User: What surface does this minibinder cover on its target, a DUF4309 domain-containing protein from Niallia?
Target sequence: MLNKKPTITTVAVLTGAILGLGATSSSPIQPAQAEEKPSMESAITNEKAAEKLNQLYNRAFIGKSISYASDFQINKTTQKEVHKALGQPMPANENSEFDIYTATMGSPGFGFSYNENGTIQQIRYFGRNVERQQDIGGVTPAVLSSKLGSADNIRFISSTGEMNYIYKTGKYEIQFVIGRDNTVSHVNLMVKE
Starting binder: MDDDDDASTAEIRRRIRELRRSPNPKDVAVYAELARLLEQLDARGALDDEERDRLVMLRTYFQ

Computed backbone of the complex, before any changes:
Amino acid sequence: MLNKKPTITTVAVLTGAILGLGATSSSPIQPAQAEEKPSMESAITNEKAAEKLNQLYNRAFIGKSISYASDFQINKTTQKEVHKALGQPMPANENSEFDIYTATMGSPGFGFSYNENGTIQQIRYFGRNVERQQDIGGVTPAVLSSKLGSADNIRFISSTGEMNYIYKTGKYEIQFVIGRDNTVSHVNLMVKE
Amino acid sequence: MDDDDDASTAEIRRRIRELRRSPNPKDVAVYAELARLLEQLDARGALDDEERDRLVMLRTYFQ
């Protein structure tokens, strides 16, 4: 979707934009409003993370994730098909419920769990500190709310101290788990509980 | 205070001890990496961002 004109501040408007300070200071005033403007690099990074956030959210309505896992579908794609497409996952004991493909060389990592019939039950996206087009690091609850609206449910995860922001997406749900640094640590996609 | 040393970490330590008693430690790579991260946590009291992200990914094996 064509992005709307960034509501960015007119740099110009304060054209002077607050950004430097030479802002349109003819205005009175309110210093330091919550409008501390991000730097240009930070703003570009946030916009890319927001695009990725929207992509994850929109694809969740059809039970699919993104990146190299984009063709896999919850309740349809089998573990055998995942292994054929991606190769052998990182080795773990035989009782692990998840296959993990680690983030490497800037690519995001993924985890897959499976139903008893061998189809995908959950897809986890590990997209922090990866190439910028794939990176969701820095997404906060405020960014989630701004882009996706209020979460349908928010749960505390006592074992890790993380907060899980849950969005219902048709018959699926996508969960943005917020780590202790107040940014997304990972994203889960599954059938609604 | 070490916020990284939580109940999830305690469970991972328990599982690593169980693996080391296993006669077939074929899962050495995942558990060796987790053990290394926990050694860094014990030594420094915290993990840096990259180490924490890796722990988040690998702890998935216990969920």
């Amino acid at each position: 979707m064509l992005n709307k004109k960034p509501t960015i501040t007119t740099v110009a408007v304060l054209t002077g934009a607050i950004l430097g300070l030479g802002a349109t200071s003819s205005s009175p005033i309110q210093p330091a409003q919550a409008e501390e403007k991000p730097s240009m690099e930070s703003a570009i990074t946030n916009e890319k993370a927001a695009e990725k956030l929207n992509q994850l959210y929109n694809r969740a309505f059809i039970g699919k994730s993104i990146s190299y896992a984009s063709d896999f579908q919850i309740n349809k794609t089998t573990q055998k098909e995942v292994h054929k497409a991606l190769g052998q996952p990182m080795p773990a004991n035989e009782n692990s419920e998840f296959d993990i493909y680690t983030a490497t060389m800037g690519s995001p990592g993924f985890g897959f769990s499976y139903n008893e019939n061998g189809t995908i039950q959950q897809i986890r996206y590990f997209g922090r500190n990866v190439e910028r087009q794939q990176d969701i690091g820095g997404v906060t609850p405020a960014v989630l709310s701004s882009k996706l609206g209020s979460a349908d449910n928010i749960r505390f995860i006592s074992s890790t101290g993380e907060m899980n922001y849950i969005y219902k997406t048709g018959k699926y749900e996508i969960q943005f788990v917020i780590g202790r640094d107040n940014t997304v640590s990972h994203v889960n996609l599954m059938v609604k509980e | 205070m070490d916020d990284d040393d939580d109940a999830s970490t305690a469970e991972i330590r328990r599982r690593i001890r169980e693996l080391r008693r296993s006669p077939n430690p074929k899962d050495v790579a995942v558990y060796a990496e987790l053990a290394r991260l926990l050694e860094q946590l014990d030594a420094r009291g915290a993990l840096d961002d990259e180490e924490r992200d890796r722990l988040v990914m690998l702890r998935t094996y216990f969920q």

Model: It covers strands bearing Ile100, Arg124, Phe126 and His186, plus loops carrying Met90 and Arg128, mainly with its third helix. Residues numbered up to 63 are the binder's, and higher ones are the target's. All structures and binding outcomes here are computed, with no measurements behind them.

User: The first variant combines D6N and D53N. Asp6 touches target Ser159 and Thr160, while Asp53 forms a salt bridge with Arg128 and a hydrogen bond with Asn129. What happens to affinity?

Model: Predicted affinity falls, and no reliable pose emerges. Losing the salt bridge could matter, but the two changes are not separated here.

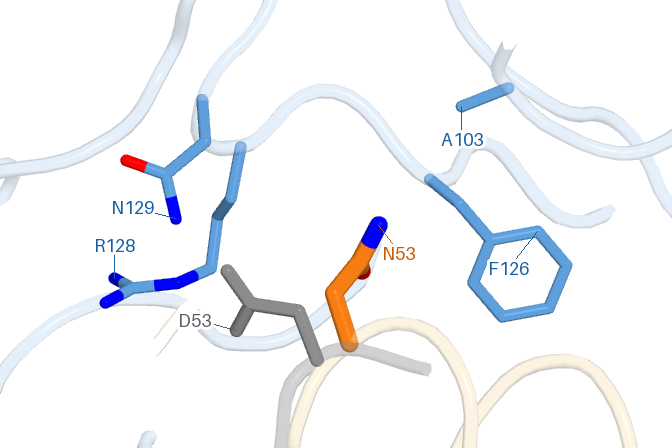
D53N overlaid on the earlier pose near Phe126, Arg128 and Asn129, with the old side chain gray, the new one orange and target residues blue. Each close-up shows one of several predicted models, with close polar atoms joined by dashes; a bond that most other predictions lack is treated as absent in the text.

User: Does D53N alone, at that same Arg128 contact, make it bind better?

Model: No, it is predicted to bind worse, again without a dependable pose. The starting arrangement seems to need the aspartate, so the starting sequence remains the working design.

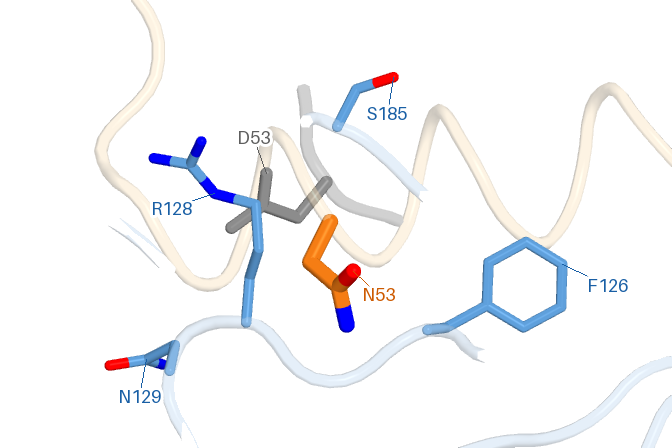
D53N beside target Phe126, Arg128 and Asn129.

User: Ser8 makes a backbone hydrogen bond with target Ser159, and Arg54 grazes Thr102 and Ala103. Is binding improved by S8D with R54K?

Model: No, predicted binding declines, and the placement is uncertain. An added charge beside Ser159 or a lost arginine contact could be responsible.

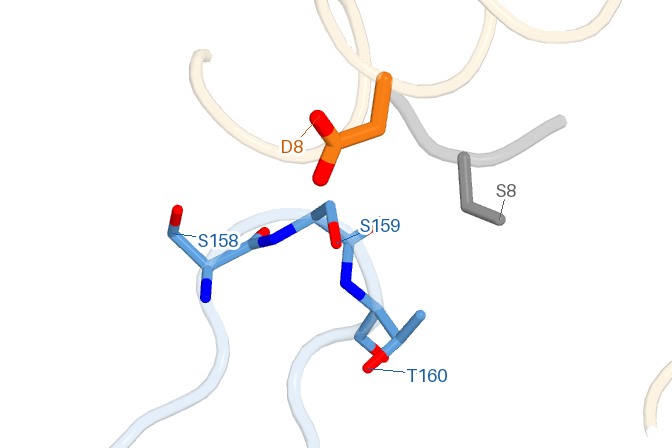
S8D overlaid on the earlier pose near target Ser158, Ser159 and Thr160.

User: Tyr31, in the second helix, only brushes target Asn93, and Asp53 still pairs with Arg128. Does Y31L with D53N weaken or strengthen the association?

Model: It strengthens the modelled association and becomes the working design. The pose shifts: Leu31 brushes Met90, and Asn53 hydrogen-bonds to the Arg128 backbone. Asp49 now pairs with Arg128, Asp42 pairs with Arg180, and Val28 meets Asn93, while Asp3 and Ala7 lose their contacts. Since D53N alone does worse, Leu31 probably permits an arrangement that suits asparagine.

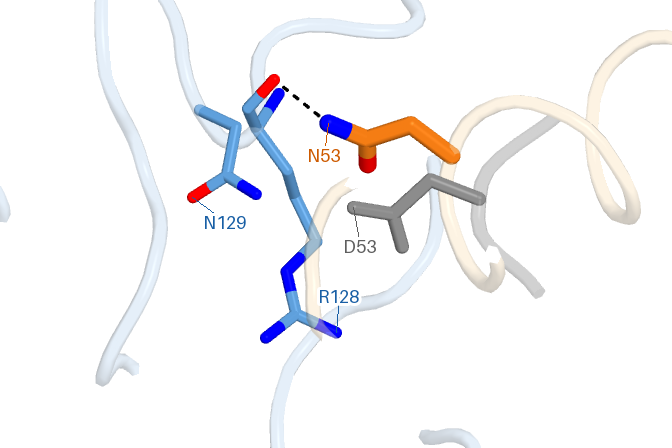
D53N beside target Arg128 and Asn129.

User: Besides pairing with Arg128, Asp49 touches Asn129 and lies near the like-charged Asp181. Arg52 forms a salt bridge with Asp181, close to the positive Arg128. How does D49E with R52V alter recognition?

Model: Predicted recognition worsens sharply, with no trustworthy pose. Both salt bridges are put at risk together, one by lengthening and one by removal, so neither change can be singled out.

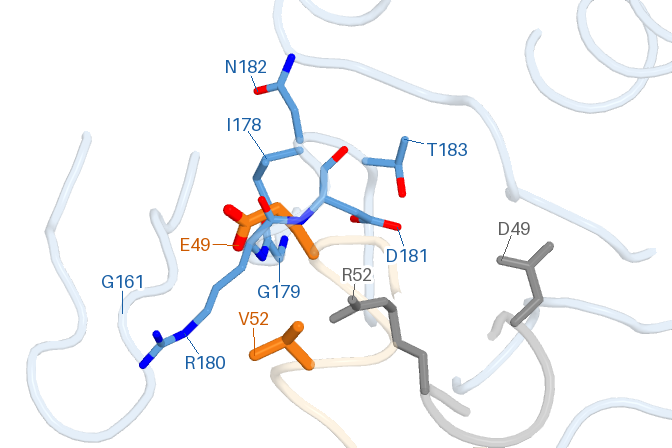
D49E and R52V overlaid on the earlier pose near target Arg180 and Asp181.

User: Asn53 bonds to the Arg128 backbone. Tyr61 lies against target Met90, Asn93 and Ile100, with hydrogen bonds to Pro91 and Asn93. What does N53Q with Y61Q do to affinity?

Model: It reduces predicted affinity. Gln53 bonds to the backbones of Ala103 and Gly127 instead, and Gln61 keeps only Ile100. The Asp49–Arg128 salt bridge and the Gln63–Arg124 hydrogen bond also go. Losing the ring's broad coverage is a plausible cause, though Gln53 may contribute.

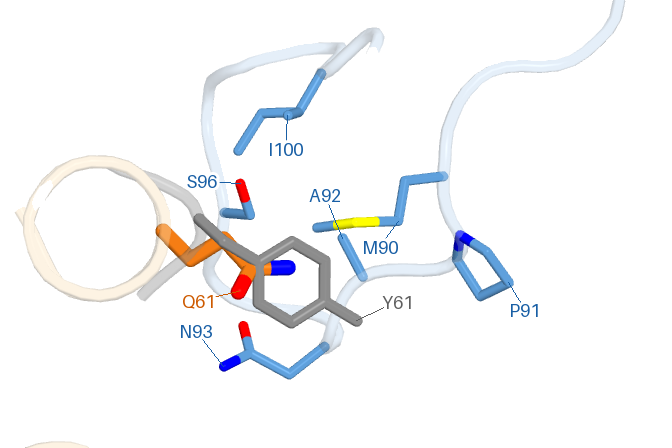
Y61Q among target Met90, Pro91, Asn93 and Ile100.

User: Asp5 has no lasting target contact, while Gln63 touches Phe98 and hydrogen-bonds to Arg124. Does D5P with Q63H bind better?

Model: No, it is expected to bind worse. Pro5 makes no stable contact either, His63 only skims Asn95, Glu97 and Phe98, and Val28 leaves Asn93. The missing Arg124 bond may explain it, although proline could also disturb the first helix.

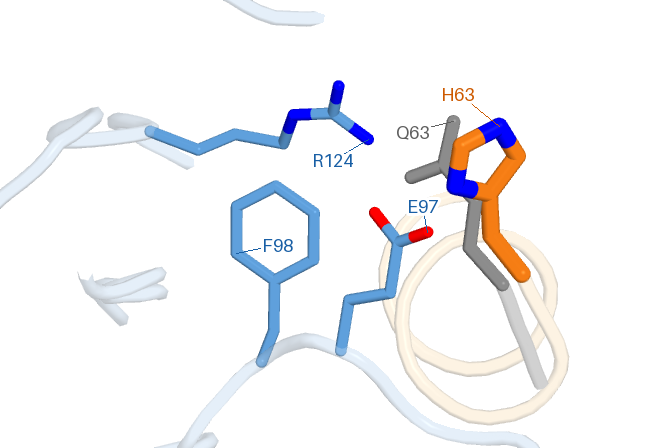
Q63H near target Glu97, Phe98 and Arg124.

User: Lys26, in a binder loop, has no consistent target contact in the current pose. Does K26M improve on the working design?

Model: Yes, predicted binding improves, and the change is kept. Met26 settles against target Met90. A flexible nonpolar side chain probably suits that neighbour better than a charged one, extending the hydrophobic contact.

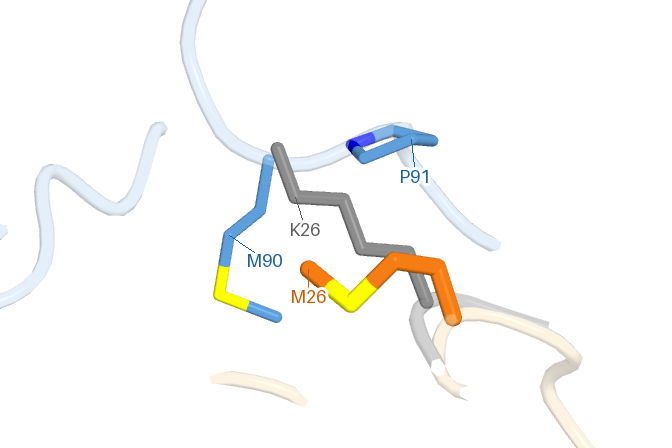
K26M beside target Met90 and Pro91.

User: Asn53 now only lightly touches target Ala103, Phe126 and Arg128. Does the reversal N53D weaken or strengthen the association?

Model: It greatly weakens the modelled association. Asp53 grazes Arg128 and Asn129 without regaining its salt bridge. Val56 loses Ser185, and Tyr61 loses its backbone bond to Asn93. With Asp49 already serving Arg128, a second carboxylate may pay the cost of shedding water for little return.

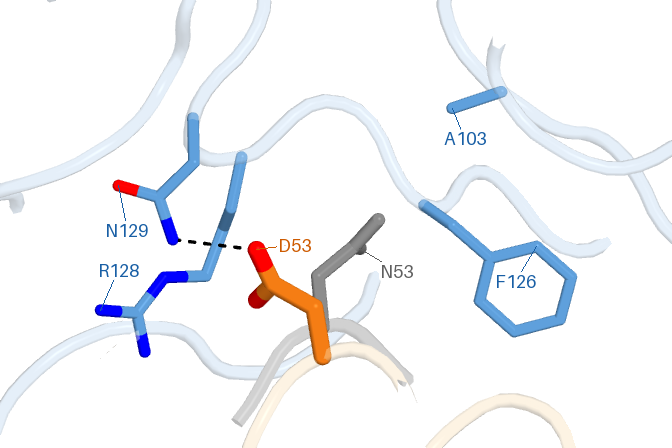
N53D near target Ala103, Phe126, Arg128 and Asn129.

User: How is recognition altered if that N53D change comes with R36S, at an arginine lacking any regular target contact?

Model: Predicted recognition is much worse, and no convincing pose is found. N53D alone already does comparable harm, so this says little about Ser36.

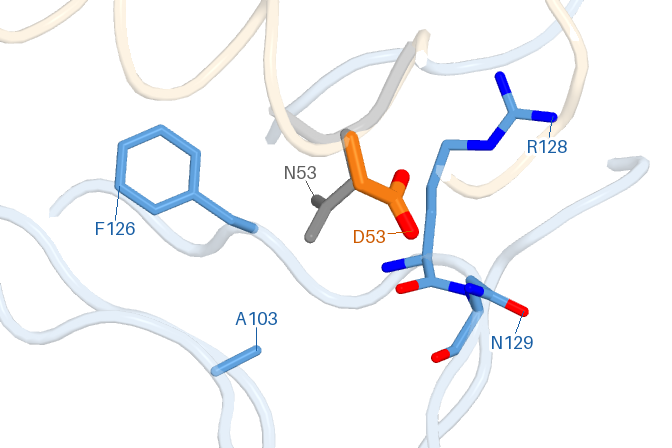
N53D overlaid on the earlier pose near target Phe126, Arg128 and Asn129.

User: Met26 rests on target Met90, and Val56 sits against Phe126, Ser185 and His186. What does M26E with V56A do to affinity?

Model: Predicted affinity drops steeply, leaving the pose unresolved. Glutamate would put charge beside a nonpolar partner, and alanine would cover less of Phe126. Either or both could be responsible.

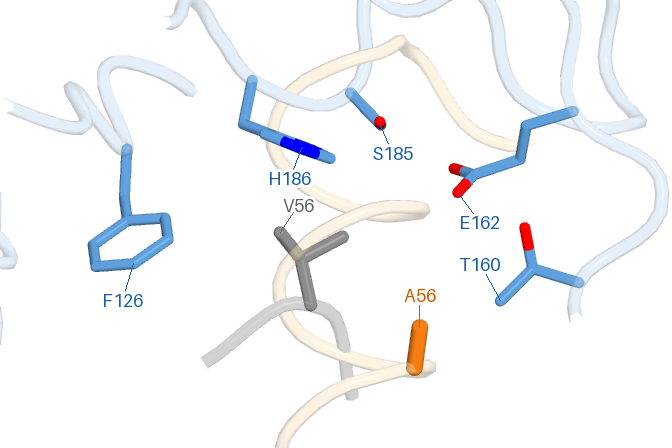
V56A overlaid on the earlier pose near target Phe126, Ser185 and His186.

User: Val28 touches target Asn93, while Arg52 lies against Arg128 and pairs with Asp181. Does V28Q with R52L bind better?

Model: No, it is predicted to bind far worse, with no reliable placement. Leucine cannot pair with Asp181, and glutamine is longer and more polar than valine, but their effects cannot be separated.

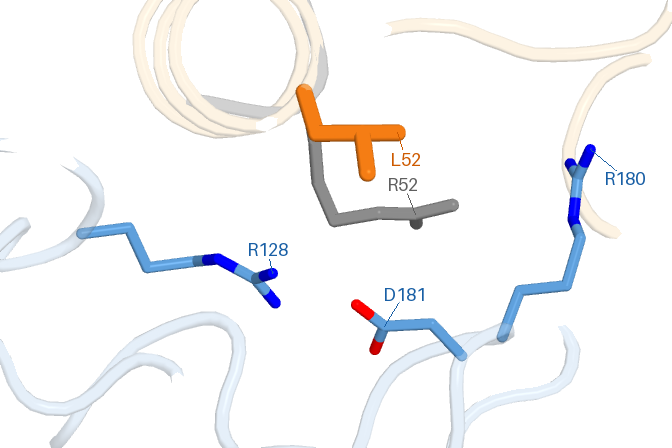
R52L near target Arg128, Arg180 and Asp181.

User: Leu34 has no persistent target contact, and Arg52 still sits between Arg128 and Asp181. Does L34E with R52V improve on the working design?

Model: Yes, predicted binding improves, and both changes carry forward. Glu34 makes no lasting contact, while Val52 nestles against Arg128 and Ser185. Glu50 reaches Asn129, and Asn53 contacts Phe126 and bonds to the Arg128 backbone, though Val56 leaves Ser185. Relieving repulsion from Arg128 may help. However, both earlier variants that remove Arg52 do badly, so the accompanying changes seem to matter, and valine cannot take sole credit.

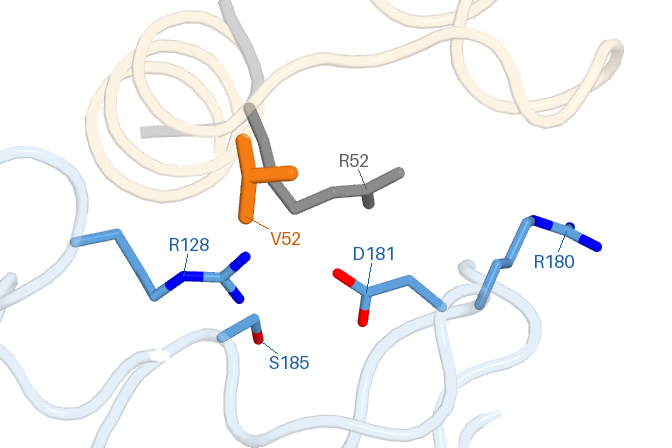
R52V near target Arg128, Asp181 and Ser185.

User: Thr60 fits among target Phe98, Ile100, Arg124 and Phe126, hydrogen-bonding to Arg124. Does T60Q weaken or strengthen the association?

Model: It severely weakens the predicted association, and no credible pose remains. Threonine offers a methyl group and a hydroxyl in little space, and glutamine is probably too long for this site.

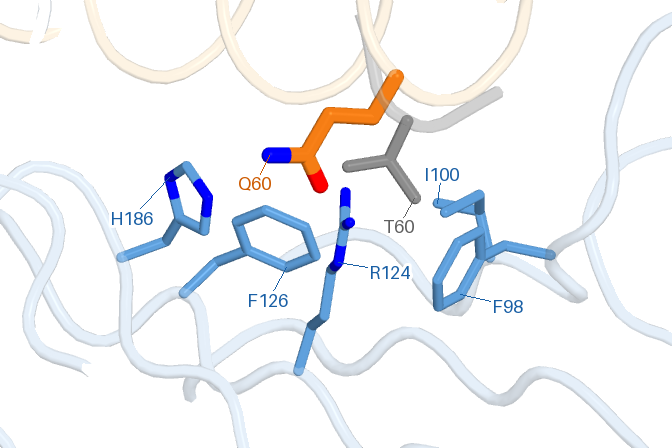
T60Q among target Phe98, Ile100, Arg124 and Phe126.

User: Ile16, in the first helix, does not regularly touch the target. How does I16V alter recognition?

Model: Predicted recognition is essentially unchanged, and the working design keeps isoleucine. Val16 also stays clear of the target, so one carbon fewer seems to matter little.

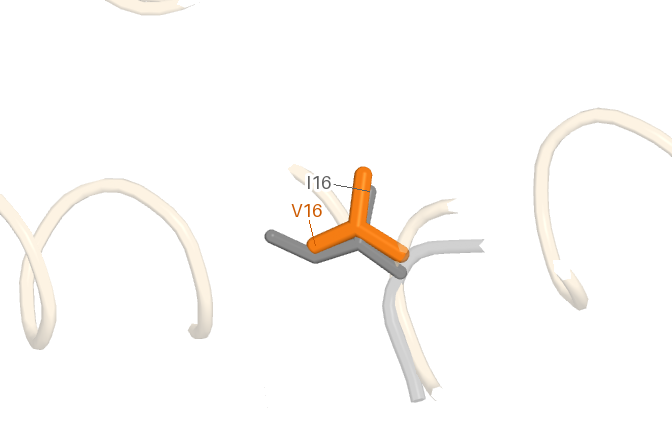
I16V, with no target residue close enough to be drawn.

User: Asp49 still pairs with target Arg128 and touches Asn129. What does D49L do to affinity?

Model: It strongly reduces predicted affinity. Leu49 only brushes those two residues, and Arg59 loses its salt bridge with Glu162, although Met26 gains contact with Pro91. The lost charge pairing with Arg128 is the likeliest cause.

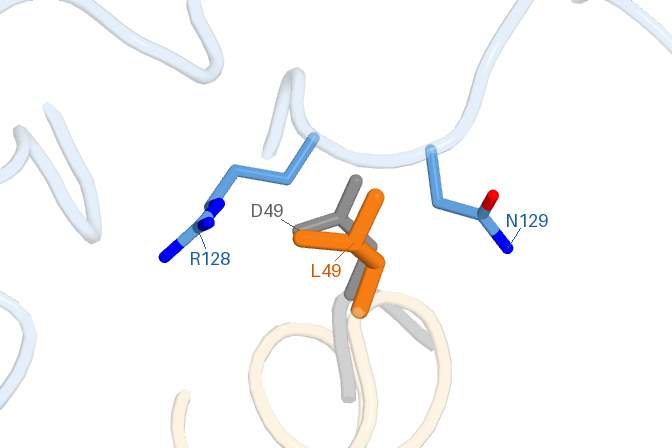
D49L beside target Arg128 and Asn129.

User: Which design comes out best overall?

Model: The one carrying K26M, Y31L, L34E, R52V and D53N. It is predicted to bind far better than the start, with a confidently modelled interface.
Final binder: MDDDDDASTAEIRRRIRELRRSPNPMDVAVLAEEARLLEQLDARGALDDEEVNRLVMLRTYFQ

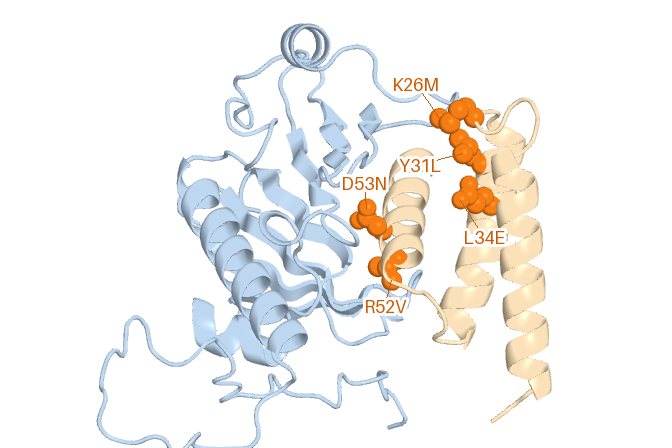
The whole final complex, with the target pale blue, the binder pale orange and side chains that differ from the start as orange spheres.

User: What does this target want from a binder?

Model: The predictions favor a third helix that covers the target's nonpolar patch. Val56 and Met57 lie against Phe126, compact Thr60 fits beside Ile100 and bonds to Arg124, and aromatic Tyr61 spans Met90 and Ile100. Nonpolar Met26 extends the contact with Met90.

Around that core, they favor Asp49 paired with Arg128 and, in the shifted pose that comes with Leu31, neutral Asn53 bonded to the Arg128 backbone. Val52 is supported only alongside Glu34. Gln63 bonds to Arg124, and Asp42 and Arg59 form salt bridges with Arg180 and Glu162, though those two positions are never varied.

The clearest things to avoid are glutamine at 60, leucine in place of the charge at 49, and aspartate at 53 once the pose has shifted. Paired changes also suggest caution about shrinking Val56, replacing Tyr61 or Gln63, or putting an acid at 26.